Side chains at the interface of a minibinder and a STAS-like domain

A tyrosine on a loop is the most distinctive residue of this site, which lies on a STAS-like domain-containing protein from Staphylococcaceae. Beside it are a pair of serines and a helix bearing both acidic and basic side chains. The structures and outcomes described here all came from model predictions, and none from experiment.

Target sequence: MVRKKTLVVSEYVDGFVYNKQGDIIYNEISRILLNNEAVEISLENVNVVTSSFLNSAFVRFTDYLTFNEFKQKLIFKNGQPHVINMIKDRIIFAYQSNSKKIVKR

Starting binder, 84 residues: SRRRREELIEILERAVRKYAKNEEEARKFLRELIRNAPLSLKEIAQALAELQARIYQEISDKELRFRLERIIDAMIEEIEKAEA

Predicted complex (target, then binder):
Amino acid sequence: MVRKKTLVVSEYVDGFVYNKQGDIIYNEISRILLNNEAVEISLENVNVVTSSFLNSAFVRFTDYLTFNEFKQKLIFKNGQPHVINMIKDRIIFAYQSNSKKIVKR
Amino acid sequence: SRRRREELIEILERAVRKYAKNEEEARKFLRELIRNAPLSLKEIAQALAELQARIYQEISDKELRFRLERIIDAMIEEIEKAEA
Repeated sequence: MVRKKTLVVSEYVDGFVYNKQGDIIYNEISRILLNNEAVEISLENVNVVTSSFLNSAFVRFTDYLTFNEFKQKLIFKNGQPHVINMIKDRIIFAYQSNSKKIVKR
Repeated sequence: SRRRREELIEILERAVRKYAKNEEEARKFLRELIRNAPLSLKEIAQALAELQARIYQEISDKELRFRLERIIDAMIEEIEKAEA
């Protein structure tokens, strides 16, 4: 059984434009992942977003999760197609753009 | 209003495209807009968010799209500084 919790983004912030709004969501995801294996991120009522918000809220996790870990831990649902596509494009771009973080021994 | 919002989106789109390769000039443009125009920071931020949605929907070239989004990111940073 995979322990997971649902986060409804629109319940925590009243807009999806600023980095500060993204920071709130990032912190809540981080808190959930301390005690759960995954978070279901519900994007209901998230209609207009910026790359600033998406970067601060979600893309930051690419800095320390592998692509497989990201897909397993951050599960997006209830989003409008354009919002979901923006997120996917930015996550894929981040992993393509990451220089290899090879652990040097 | 809808017409006022559309005019603002058009102004911002022209600036984002004009300064696509010069982030600092884009920031200067936005600081001047904040200082001189009778617009709230909220109105400008909302117009930038709507502009970003249009860019994503209308531009298929991912390199161009990310470049323009980077300029919008810089402008949003200026708004957040002005609110602080």

The binder met the target with its third and fourth helices. Its Ala45, Ile76, Ile79, Glu80 and Glu83 gathered around that tyrosine, the target's Tyr18. Its Gln52 and Asp73 hydrogen-bonded to the target's Ser51, with Asp73 also reaching Ser52. Farther along, its Tyr56, Lys62, Arg65, Phe66 and Glu69 faced the target helix running through Asn85, Met86, Asp89, Arg90 and Phe93. Each design below carried one binder substitution and was compared with the parent, meaning the best design up to that point.

F66L was predicted to be detrimental to binding. On the binder's fourth helix, Phe66 had rested against the target's Arg90 and Phe93. Leucine kept only Phe93, and the binder's Gln52 lost touch with the target's Met86. A flat aromatic ring can lie along an arginine while meeting another ring, and leucine probably lacked the breadth to do both.

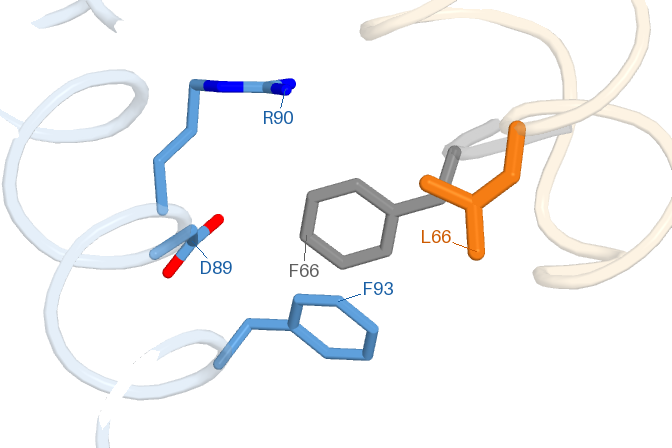
F66L near the target's Asp89, Arg90 and Phe93, with the old side chain gray, the new one orange and target residues blue. In every panel, a dashed line is a polar contact in that particular model; some don't hold up in repeat predictions, and the text doesn't count them.

A49Q was strongly unfavorable for predicted binding. Ala49, on the binder's third helix, had only grazed the target's Val17, Val48, Val49 and Thr50. Glutamine pressed against Val17, Val48 and Thr50 and hydrogen-bonded to the Val48 backbone. The added contact did not pay, perhaps because a larger polar group was costly to bury so close to the target's loops.

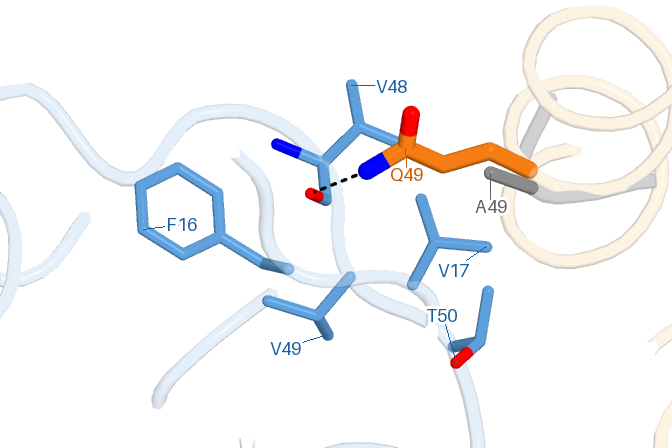
A49Q beside the target's Val17, Val48, Val49 and Thr50.

Given A84E, the binder was expected to bind about as well as before. Neither alanine nor glutamate at the binder's C-terminus held a lasting contact with the target, so the new charge probably just faced solvent.

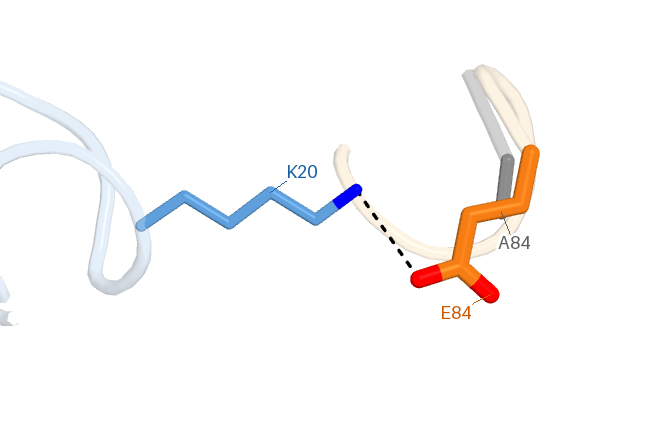
A84E with the target's Lys20.

The Y56Q design was predicted to bind about as strongly as the parent. Tyr56, on the binder's third helix, had lain against the target's Asn85, Met86 and Asp89, hydrogen-bonding to Asp89 and to the backbone of the other two. Glutamine retained only the contact with Met86. The contacts do not explain why so much could be lost at so little cost.

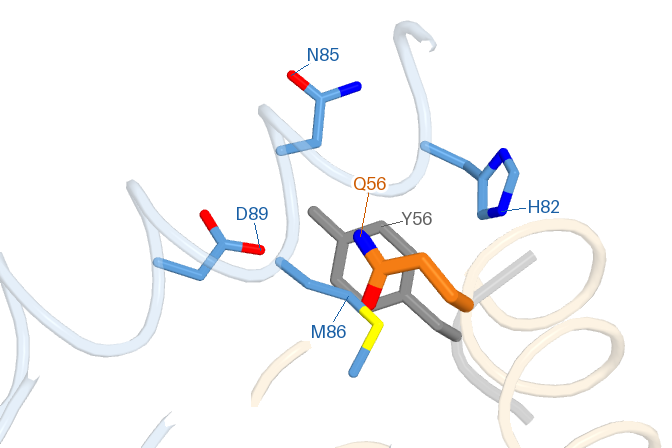
Y56Q among the target's His82, Asn85, Met86 and Asp89.

With E77V, modelled engagement of the target stayed roughly steady. Glutamate and valine at this fourth-helix position both merely brushed the target's Asn19, which suggests that the interface made little use of the charge.

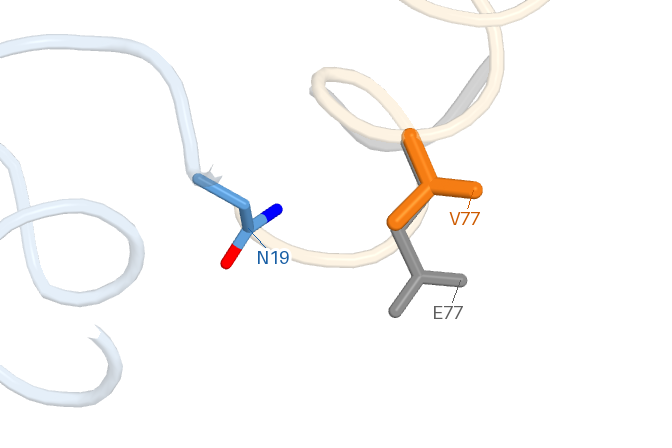
E77V next to the target's Asn19.

I76L was predicted to be highly detrimental to binding. The binder's Ile76 had nestled among the target's Tyr18, Thr50 and Ser52, whereas leucine met Val17 and Thr50. The binder's Glu80 gained contact with the target's Lys20 but lost its hydrogen bonds to Asn19, and Gln52 parted from the target's Met86. Leucine has the same volume as isoleucine but branches farther from the backbone, so shape appeared to matter here.

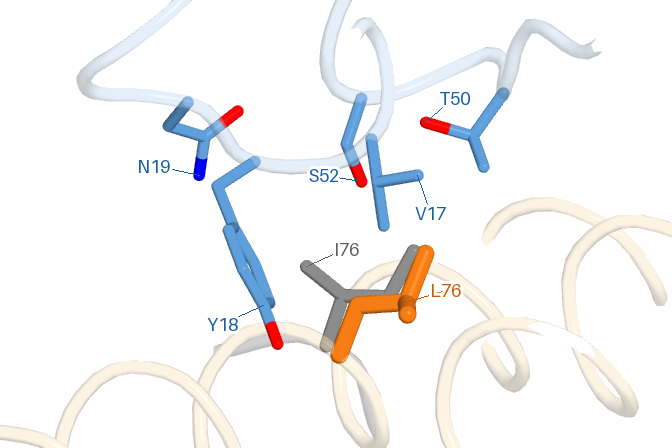
I76L among the target's Val17, Tyr18, Thr50 and Ser52.

E80Q was very unfavorable for computed binding. Glu80, late in the binder's fourth helix, had touched the target's Tyr18 and Asn19 and hydrogen-bonded to the Asn19 side chain and the backbone of Asn19 and Lys20. The glutamine design could not be placed reliably on the target, so its contacts are unknown. A carboxylate is well suited to accepting hydrogen bonds from backbone NH groups, and a neutral amide was probably a poor replacement.

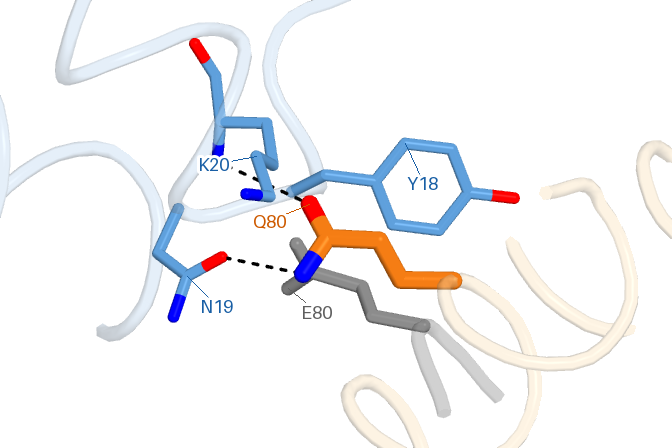
E80Q beside the target's Tyr18, Asn19 and Lys20.

With A49R, the binder was expected to bind far worse. Where alanine had lightly met the target's valines and Thr50, arginine left the model without a dependable binding arrangement. Together with the glutamine result, this suggested little room for a long polar side chain.

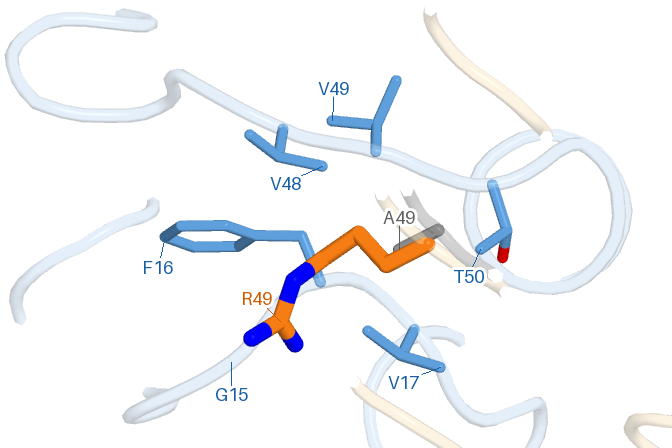
A49R, laid onto the parent's pose, with the target's Val17, Val48, Val49 and Thr50.

The E69K design was predicted to bind much less strongly than the parent. Glu69, on the binder's fourth helix, had formed a salt bridge with the target's Arg90. No trustworthy complex emerged with lysine. Reversing the charge would be expected to turn that attraction into repulsion.

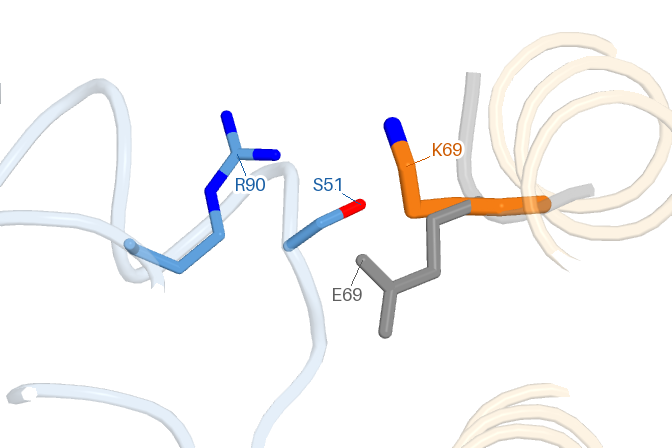
E69K near the target's Ser51 and Arg90.

With I76A, modelled engagement faded. Alanine only skimmed the target's Val17 and Tyr18, giving up isoleucine's close fit with Tyr18, Thr50 and Ser52. The binder's third helix gained contacts with the target's Val17 and Val48, while the binder lost its links from Gln52 to Ser51, Arg65 to Asp89 and Phe66 to Arg90. The binder seems to have tilted once the space went unfilled.

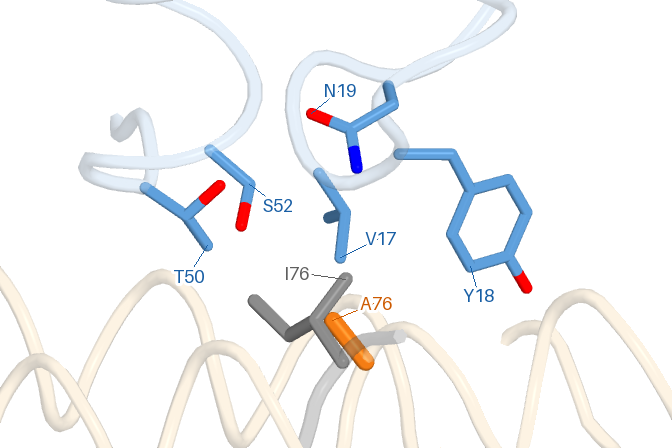
I76A with the target's Val17, Tyr18, Thr50 and Ser52.

E50A was predicted to be about neutral for binding. Glu50, on the binder's third helix, had made only glancing contact with the target's Val48, and alanine made none that persisted. There was apparently little to lose.

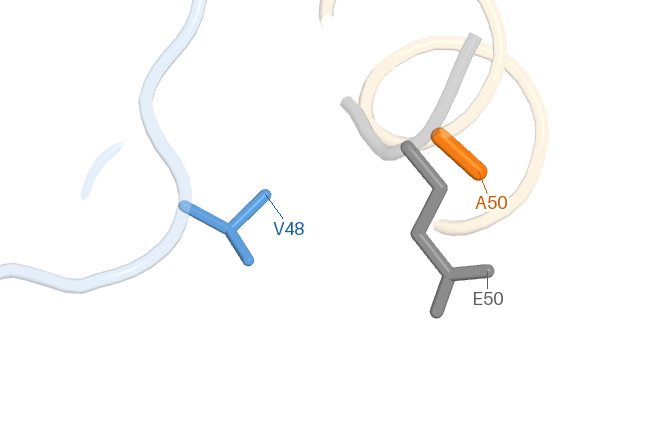
E50A near the target's Val48.

A45V was unfavorable for predicted binding. Ala45, on the binder's third helix, had sat against the target's Tyr18. Valine kept that contact and added Val17, while the binder's Glu80 picked up the target's Lys20. The branched side chain may have crowded the loop, even though it offered more hydrophobic surface.

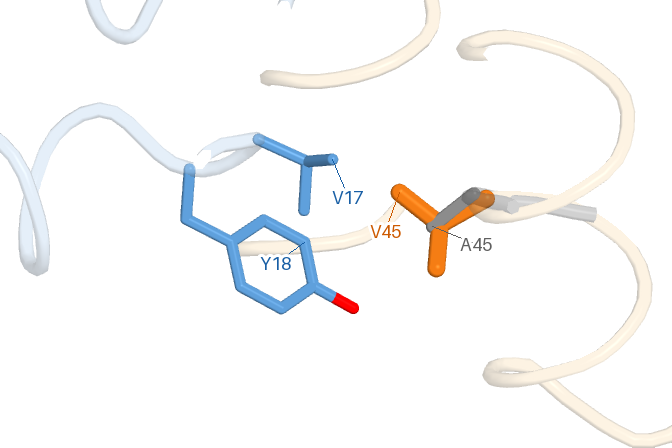
A45V beside the target's Val17 and Tyr18.

Given E69I, the binder was expected to bind much more weakly. Isoleucine made only faint contact with the target's Ser51 and Arg90, and the salt bridge was gone. The binder's Tyr56 also lost its hold on the target's Asn85 and its hydrogen bond to Asp89. Since removing the charge and reversing it were both costly, the acid itself was probably what this position needed.

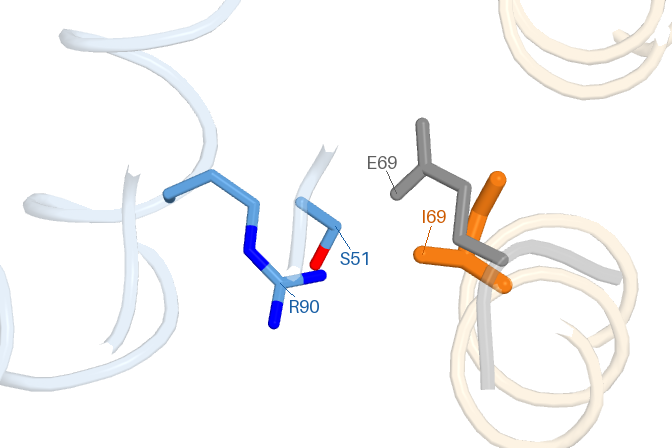
E69I with the target's Ser51 and Arg90.

The Y56F design was predicted to bind less strongly than the parent. Phenylalanine still covered the target's Asn85, Met86 and Asp89, but without the hydroxyl it made none of tyrosine's hydrogen bonds. A bare ring seemed to suit this polar patch poorly. Glutamine had been tolerated without those bonds, however, so their loss cannot be the whole explanation.

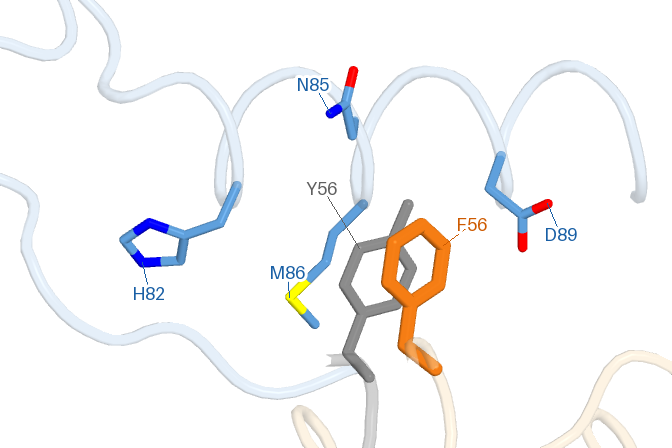
Y56F against the target's Asn85, Met86 and Asp89.

With Y56D, modelled engagement fell sharply. Of tyrosine's partners, aspartate kept only the target's Met86. It added a salt bridge to Arg90, and the binder's Glu69 gained a hydrogen bond to the target's Ser51. These gains were perhaps outweighed by placing a short acid near the target's Asp89, where it might also have competed with Glu69 for Arg90.

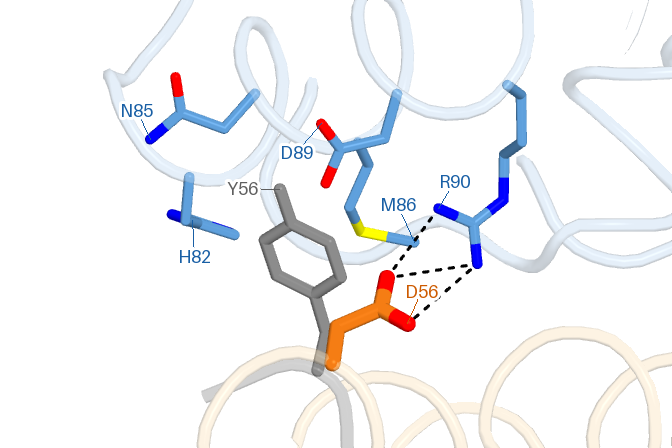
Y56D among the target's Asn85, Met86, Asp89 and Arg90.

Y56L was predicted to be severely detrimental to binding. Leucine held no stable contact with the target, not even the one with Met86 that glutamine had kept. It apparently offered neither the reach nor the polarity for this surface.

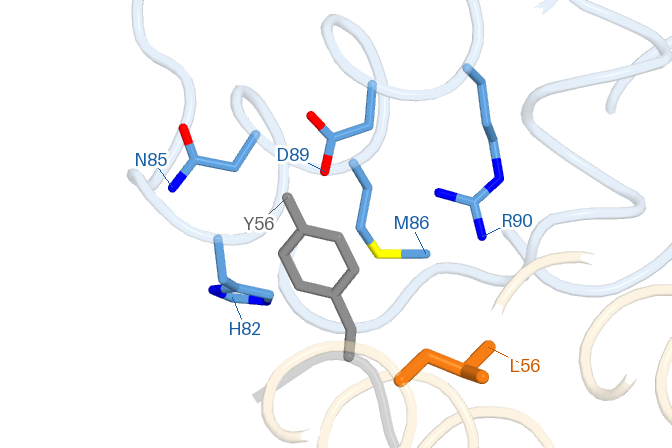
Y56L with the target's Asn85, Met86, Asp89 and Arg90.

Y56T was unfavorable for computed binding. Threonine touched only the target's Met86, and the binder's Phe66 gained contact with the target's Asp89. Glutamine had the same partner and fared better, so the contacts do not separate them. One reading of the series is that position 56 preferred a long, uncharged side chain with a polar tip.

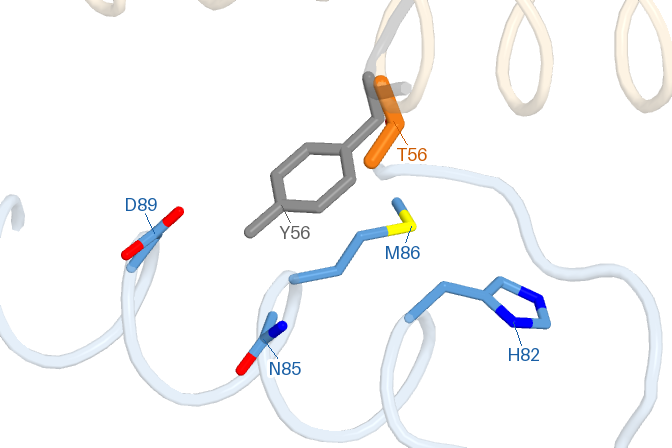
Y56T near the target's Asn85, Met86 and Asp89.

Given A45G, the binder was expected to bind better, and this design became the parent. Alanine's methyl group had lain against the target's Tyr18, whereas glycine came only lightly into contact with Val17 and Tyr18. Glycine usually costs a helix some stability, but the order of glycine, then alanine, then valine suggested that clearance for the target's loop mattered more.

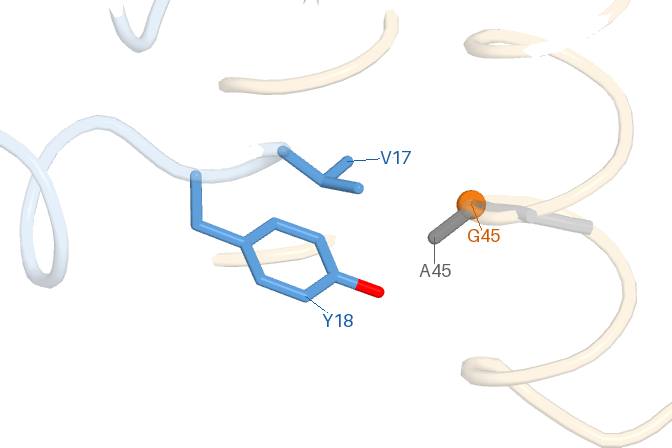
A45G beside the target's Val17 and Tyr18.

The Q52N design, which kept Gly45, was predicted to bind more strongly than its parent and replaced it. In that parent, Gln52 on the third helix had touched the target's Thr50, Ser51 and Met86 and hydrogen-bonded to both the side chain and backbone of Ser51. Asparagine kept just the Thr50 contact and the backbone bond. A shorter amide may make that bond with less strain or less loss of freedom, though the contacts alone do not account for the gain.

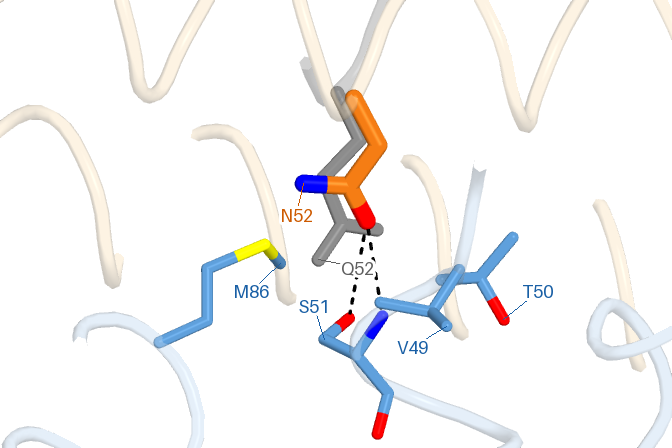
Q52N among the target's Val49, Thr50, Ser51 and Met86.

The best design overall was therefore A45G/Q52N. It had a confidently modelled interface and was predicted to bind far better than the starting binder.

Final sequence: SRRRREELIEILERAVRKYAKNEEEARKFLRELIRNAPLSLKEIGQALAELNARIYQEISDKELRFRLERIIDAMIEEIEKAEA

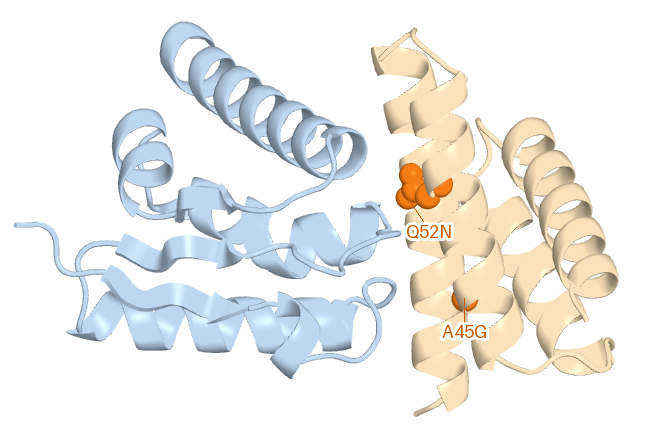
The final complex, with the target pale blue, the binder pale orange and the side chains that differ from the start as orange spheres.

Around the target's Tyr18 loop, the predictions favor isoleucine at binder position 76, glutamate at 80 to meet Asn19 and the Lys20 backbone, and very small residues opposite, with glycine at 45 and alanine at 49. At the target's Thr50 and Ser51, they favor asparagine at 52. Along the target's helix, they favor an acid at 69 for Arg90, an aromatic ring at 66 for Arg90 and Phe93, and tyrosine at 56, where glutamine was also tolerated. The final interface also held the binder's Asp73 on the target's serines, Ile79 on Tyr18, and Lys62 and Arg65 on Asp89, although none of these was varied. Binder positions 50, 77 and 84 each accepted the substitution tried.

The predictions argue against adding bulk at 45 or 49, reshaping or shrinking Ile76, removing the charge at 69 or 80, and placing a short, acidic or purely hydrophobic side chain at 56. On this target, extra contacts were a poor guide to predicted binding, and both substitutions that were kept made a side chain smaller.